# A helical minibinder against a bacterial AsnC family transcriptional regulator

Target sequence: MFNIDETDRKILNRLKVDGRASITTLAGALGLARGTVQSRLTQLIENRAIKRFTVELNSIETDEMVRAVMMIEVRGNTANSVQRALQRMPEITSLHRTCGVWDLVIELETISLYNFDGVLARIRELPGVSNSETCPLLRRIS

Starting binder sequence: HNNYSDQEIMLIIYMAVLRYLRRRRRRLGLGGRSRRRQIRRDRQVRLQVIPLLEQIVEQRRQQ

Computed backbone of the complex, before any changes:
């Protein structure tokens, strides 16, 4: 059982800004002993409170990718089967259920326009998909 | 600046083609086999347009 207390949150908030902060830096910034920070960080990783460390790239490095948001309406009780099919597609970088007119919202990232068109066709052909709307993402503003 | 990159222009044109074909197909009011056949024909149009768009972007990148 993992519980995130105030000390853990302070460590996590610092790591959100600087994922490469050393144990010494974290300890000094938070007024904690280095052993405490090391133990807490180990527990946060082992308990999967921290999913992974990653990098945020400048948008220029990813300009050749085709990215989009797609809203999907499904018929009847097919949402689970459509969801499972979408989860197998590596081009889908996020998948959410929604409420309202649409049932699912996904983010797509594809290597080319050709790949993008194929992914859209494949999604629209899934049994149970009754409608969709695709919004390509142009230049990131912020 | 409000200039669109070549990639963005390609996406804008692709989406215009996609929306045009979807609207045209809906105006036809087809059902069943005829509708599925039109969906396949519309995709063939898009598959012909895609390499032209990609070629234009590649040519501009080389300049």
């Amino acid at each position: 059982m993992f519980n995130i207390d105030e000390t853990d949150r302070k460590i996590l908030n610092r790591l959100k800004v600087d994922g490469r902060a050393s144990i010494t830096t974290l300890a000094g910034a938070l007024g904690l002993a280095r052993g405490t920070v090391q133990s807490r960080l180990t527990q946060l990783i082992e308990n999967r409170a921290i999913k992974r460390f990653t990098v945020e790239l400048n948008s220029i490095e990813t300009d050749e990718m085709v990215r989009a948001v797609m809203m999907i309406e499904v018929r009847g009780n097919t949402a689970n089967s459509v969801q499972r099919a979408l989860q197998r597609m590596p081009e889908i970088t996020s998948l959410h259920r929604t409420c309202g007119v649409w049932d699912l919202v996904i983010e797509l990232e594809t290597i080319s326009l050709y790949n993008f068109d194929g992914v859209l066709a494949r999604i629209r052909e899934l049994p149970g998909v009754s409608n969709s709307e695709t919004c390509p993402l142009l230049r990131r503003i912020s | 600046h409000n200039n669109y990159s070549d990639q963005e222009i390609m996406l804008i044109i692709y989406m215009a083609v996609l929306r045009y074909l979807r609207r045209r197909r809906r105006r036809l009011g087809l059902g069943g086999r005829s509708r599925r056949r039109q969906i396949r024909r519309d995709r063939q149009v898009r598959l012909q347009v895609i390499p032209l768009l990609e070629q234009i972007v590649e040519q501009r990148r080389q300049q």

The site on the regulator includes a helical stretch from L113 to E125, a strand from S130 to P136, and nearby E64, V66, L138 and R139. The binder's first helix reaches across these elements, while its second follows the target's helix. All structures and binding effects here are model predictions, and experiments could show otherwise.

## The first helix and the nonpolar patch

One candidate combines Q to Y at position 7 with M to I at position 15. The predicted takeaway is that binding deteriorates. Y7 adds contact with the target's V66 and keeps a hydrogen bond to the E64 backbone, but loses the one to M65. I15 stays against P136 and trades T134 for F116. Either swap could be responsible, and the starting design remains the current lead.

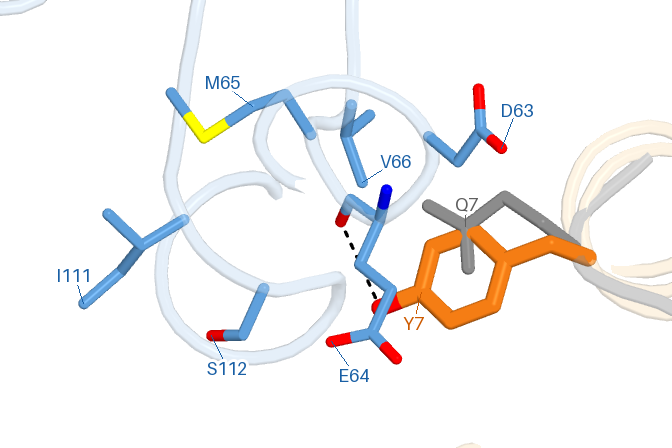
Q to Y at position 7 near the target's E64, M65 and V66, with the old side chain gray, the new one orange and target residues blue. These views use one predicted model apiece and draw its polar contacts as dashes; the description keeps to bonds found in a majority of the models.

With L to I at position 11, predicted binding is up against the current lead. Leucine rests on the target's V66 and L138; isoleucine keeps both and adds P136. The side chains are equal in size, so branching nearer the backbone probably suits this nonpolar patch. I11 is carried forward.

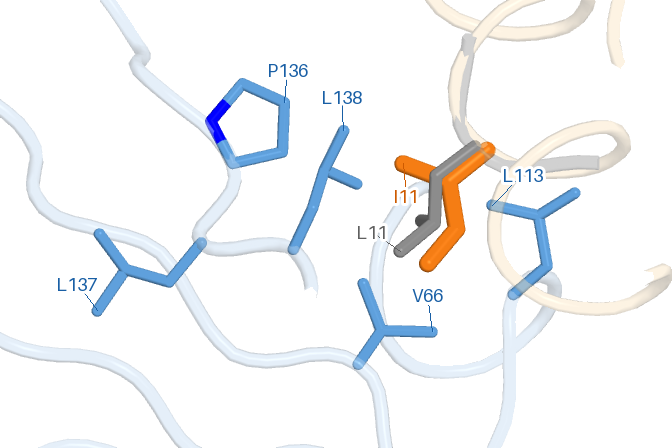
L to I at position 11, with the target's V66, P136 and L138.

## Around the target's R124

Pairing L to D at position 18 with R to Q at position 22 is predicted to enhance affinity. L18 only grazes the target's L120 and R124, whereas D18 forms a salt bridge with R124. Q22 lies against that arginine, removing a like charge from beside it. R22's hydrogen bond to the S132 backbone passes to the binder's R26, which also pairs with E133. The binder's M15 gains F116, while R61 loses its salt bridge to E64. Better charge matching plausibly explains the gain, though neither swap is tested alone. Both join the current lead.

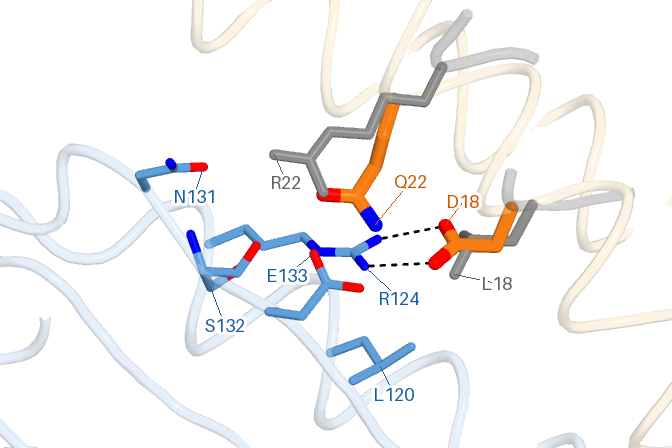
L to D at position 18 and R to Q at position 22, with the target's R124, S132 and E133.

For I to L at position 39, the computed call is that binding is up. Both residues lie against the target's R124. Elsewhere, the binder's Q22 gains a hydrogen bond to E133 and loses its packing against R124, and R35 loses its packing against S130. These shifts do not clearly explain the gain. L39 is kept.

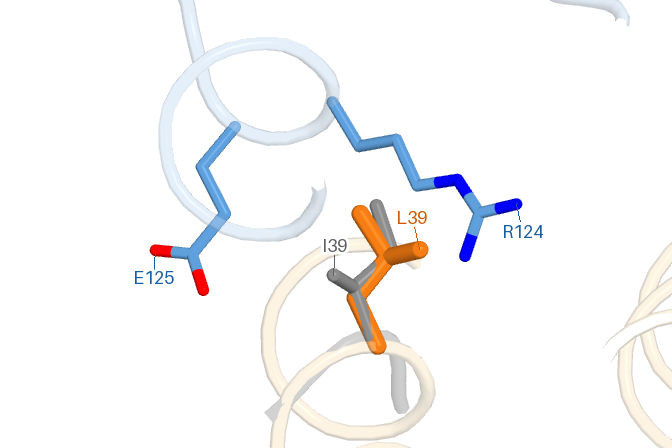
I to L at position 39, beside the target's R124 and E125.

## The second helix and the edges of the site

Swapping R to E at position 35 and P to A at position 51 is expected to spare affinity. R35 hydrogen-bonds to the target's backbone at R124 and V129, and P51 brushes Y114; neither replacement makes lasting contact. The binder's Q22 loses its hydrogen bonds to R124 and E133, while I50 gains contact with D117. The lost bonds may be worth little, or the changes may offset each other. The current lead stands.

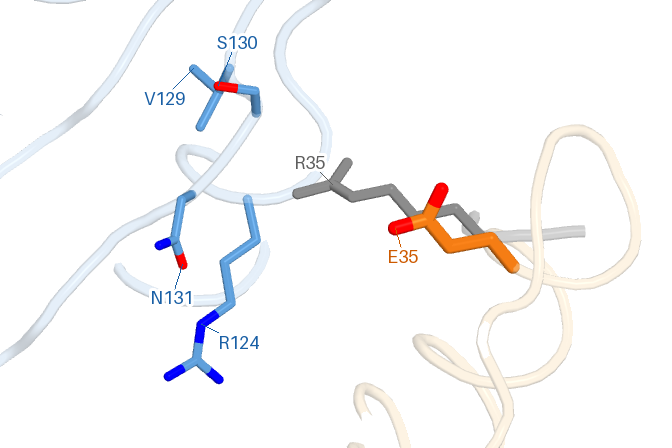
R to E at position 35, near the target's R124 and V129.

For E to N at position 54, the model's takeaway is that binding holds steady. Glutamate only skims the target's Y114, and asparagine has no stable partner, suggesting a peripheral position. The binder's I50 also slips off Y114, without evident cost. The swap is not kept.

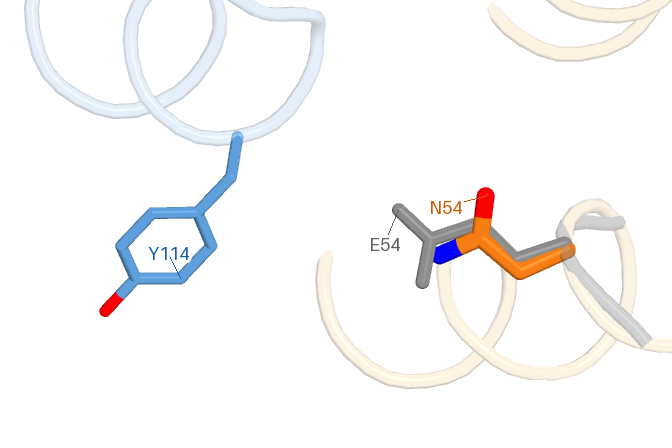
E to N at position 54, near the target's Y114.

With R to W at position 26 and R to S at position 35, modelled binding is down against the current lead. R26 hydrogen-bonds to the target's N131 and the S132 backbone and forms a salt bridge with E133; tryptophan merely leans on N131. S35 loses hold of the target, and the binder's Q22 loses its hydrogen bonds. Similar losses at 35 and 22 pass without penalty in the E35 candidate, so W26 is the likelier cause, although it is not isolated. Both swaps are dropped.

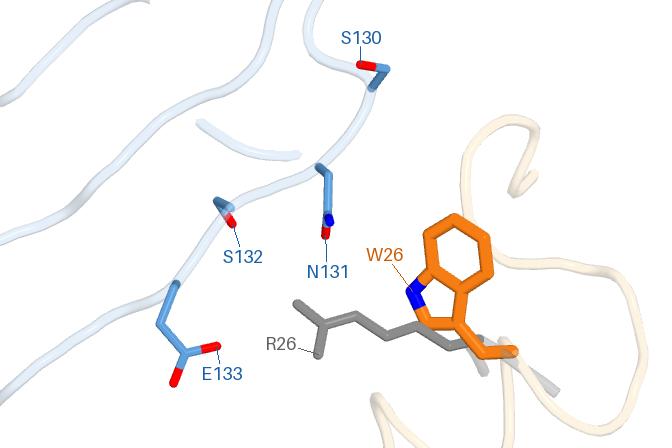
R to W at position 26, facing the target's N131, S132 and E133.

R to L at position 35 is predicted to be affinity-neutral. Leucine cannot make arginine's hydrogen bonds to the target's backbone and finds no lasting contact instead. Those bonds seem dispensable, perhaps because water can satisfy the same groups. The current lead is unchanged.

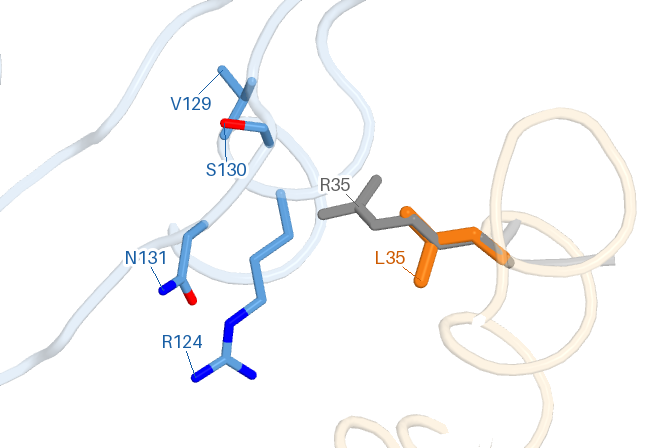
R to L at position 35, with the target's R124 and V129.

The predicted call for E to V at position 54 is that binding is flat. Valine makes no use of the target's Y114 ring, which glutamate touches only lightly. Nearby, the binder's L47 loses Y114 and I50 gains D117, with no apparent net effect. E54 stays.

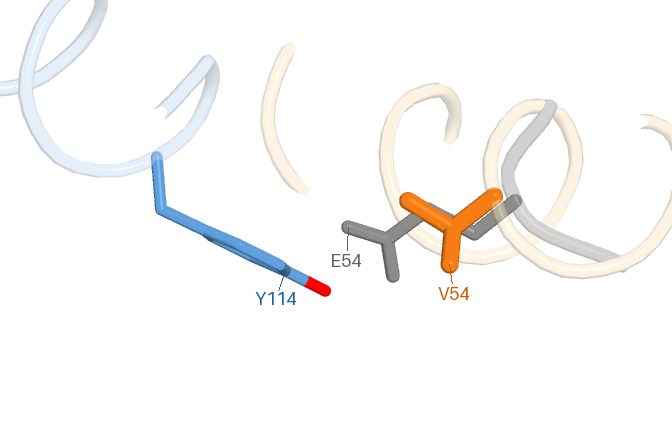
E to V at position 54, beside the target's Y114.

The swap of R to N at position 43 leaves computed affinity about the same. Asparagine gives up a salt bridge to the target's D117, stays against A121 and hydrogen-bonds to E125. The binder's R46 gains contact with L120, I50 with D117 and E54 with Y114, while Q22 loses its hydrogen bond to E133 and R35 its bond to R124. Gains and losses may balance, and R43 is retained.

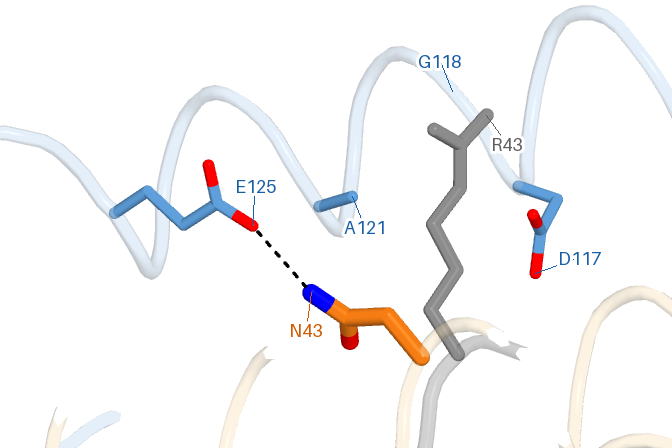
R to N at position 43, among the target's D117, A121 and E125.

The takeaway for R to N at position 35 is that predicted binding holds steady. Asparagine can donate hydrogen bonds but is probably too short to reach the target's backbone as arginine does. The binder's Q22 again loses its bonds to R124 and E133, suggesting that these too are expendable. The swap is set aside.

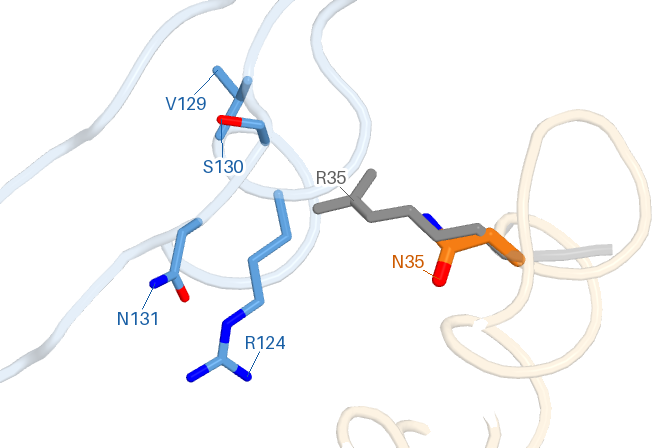
R to N at position 35, near the target's R124 and V129.

## Along the target's helix and its flanks

With M to T at position 10, expected binding is flat against the current lead. By now methionine makes only glancing contact with the target's L113, as does the smaller, more polar threonine. There seems to be little packing to lose, and M10 stays.

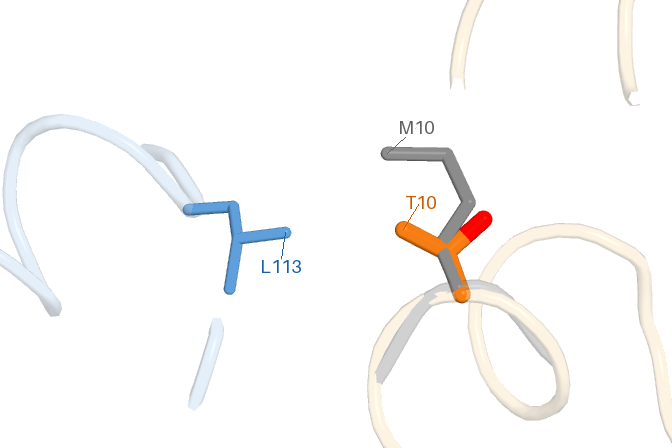
M to T at position 10, next to the target's L113.

R to K at position 35 is neutral for modelled affinity. Lysine keeps the positive charge and hydrogen-bonds to the target's backbone at S130 instead of R124 and V129. The exchange brings no advantage, consistent with a tolerant position, and the current lead remains.

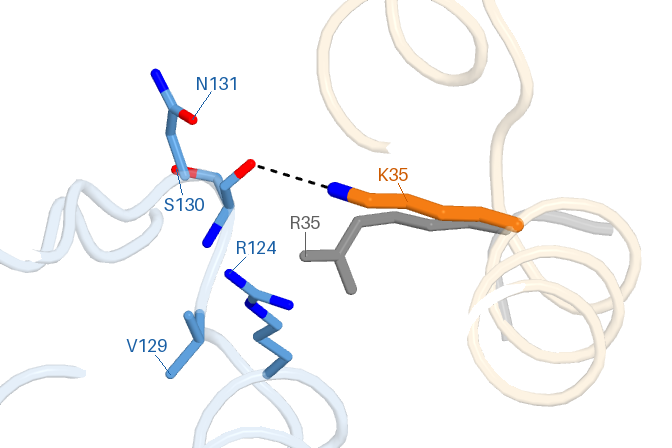
R to K at position 35, with the target's R124, V129 and S130.

For I to N at position 50, the predicted call is that binding is down. Isoleucine nestles against the target's L113 and Y114, while asparagine makes no sustained contact. A polar amide probably cannot replace a hydrocarbon side chain on this hydrophobic surface. The swap is discarded.

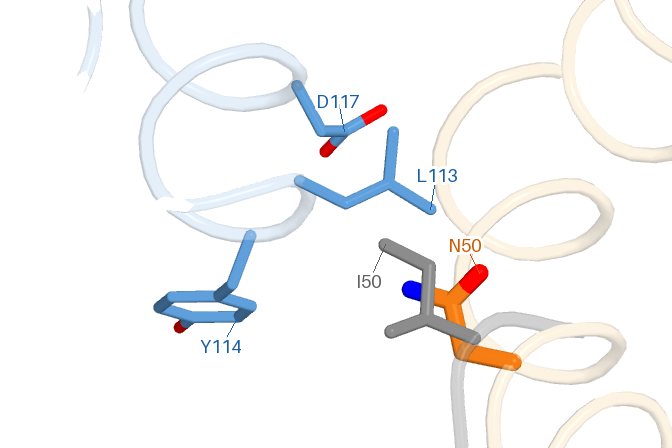
I to N at position 50, facing the target's L113 and Y114.

The swap of E to S at position 54 is predicted to spare affinity. Serine loses the faint contact with the target's Y114, as asparagine and valine do. Neither size nor charge appears to matter much among these residues, and E54 is retained.

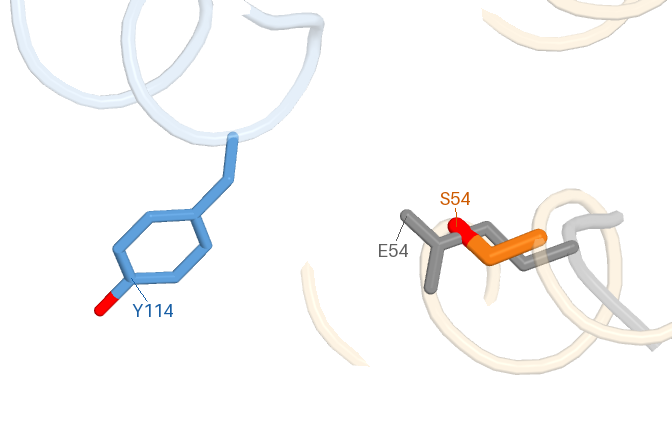
E to S at position 54, near the target's Y114.

For Q to R at position 22 together with I to V at position 50, the computed takeaway is that binding deteriorates. Q22 hydrogen-bonds to the target's R124 and E133. R22 instead engages the S132 backbone and pairs with E133, while the binder's R26 loses those same interactions and R61 regains E64. V50 still meets L113 and Y114, with a smaller side chain. Competition between the arginines or thinner packing could explain the decline, and neither swap is kept.

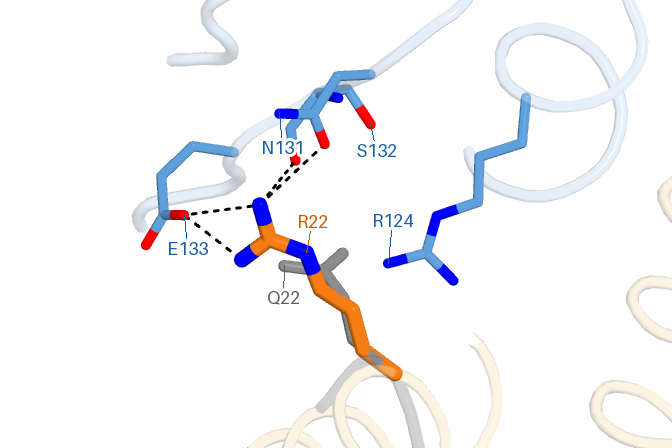
Q to R at position 22, with the target's R124, S132 and E133.

With Y to K at position 14 and L to R at position 39, predicted binding is sharply down against the current lead. Y14 lies against the target's L113, F116 and D117 and hydrogen-bonds to D117, while L39 rests on R124. The candidate cannot be placed reliably on the target, so its contacts are unknown. Losing the aromatic ring, putting a positive charge beside R124, or both may be responsible. Neither swap is adopted.

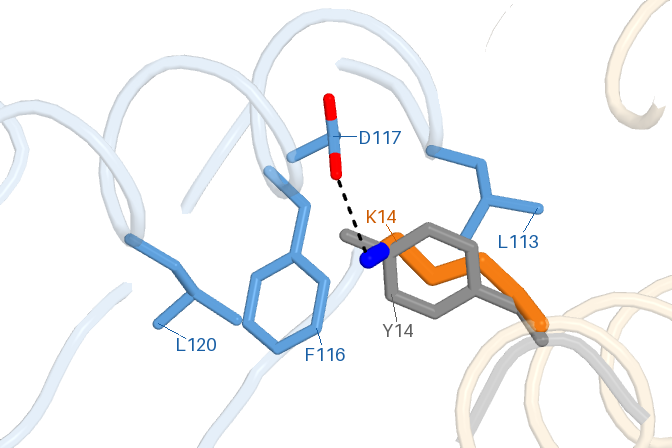
Y to K at position 14, among the target's L113, F116 and D117.

## The interface as a whole

The best design carries I11, D18, Q22 and L39. It is predicted to bind far better than the starting design, with a confidently modelled interface.

Final binder sequence: HNNYSDQEIMIIIYMAVDRYLQRRRRRLGLGGRSRRRQLRRDRQVRLQVIPLLEQIVEQRRQQ

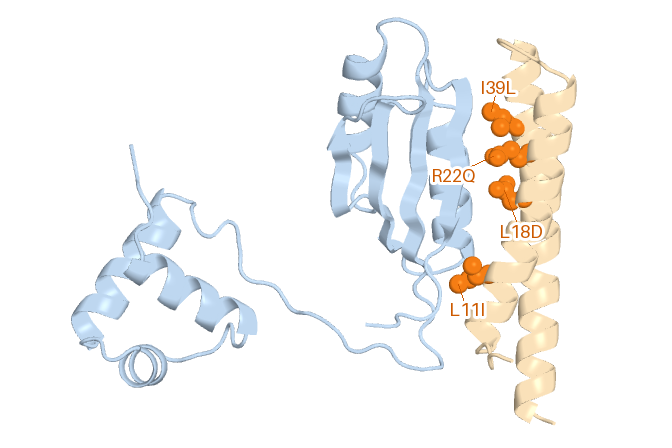
The final complex, with the target pale blue, the binder pale orange and side chains that differ from the start as orange spheres.

The predictions favor hydrophobic side chains on the target's nonpolar patches: isoleucine at binder position 11 against V66, P136 and L138, and isoleucine at 50 against L113 and Y114. They also support keeping Y14, M15 and Q7, although these are changed only in paired swaps.

Around the target's R124, the favored arrangement is acidic D18, neutral Q22 and nonpolar L39, with the binder's R26 serving the strand from N131 to E133. Binder positions 10, 35, 43, 51 and 54 tolerate the replacements tried, so a modelled hydrogen bond or salt bridge need not add affinity.

The clearest thing to avoid is a polar residue such as asparagine at position 50. The paired swaps also caution against losing the ring at 14, replacing R26 with an aromatic residue, and placing arginine at 22 or 39, close to the target's own positive charge.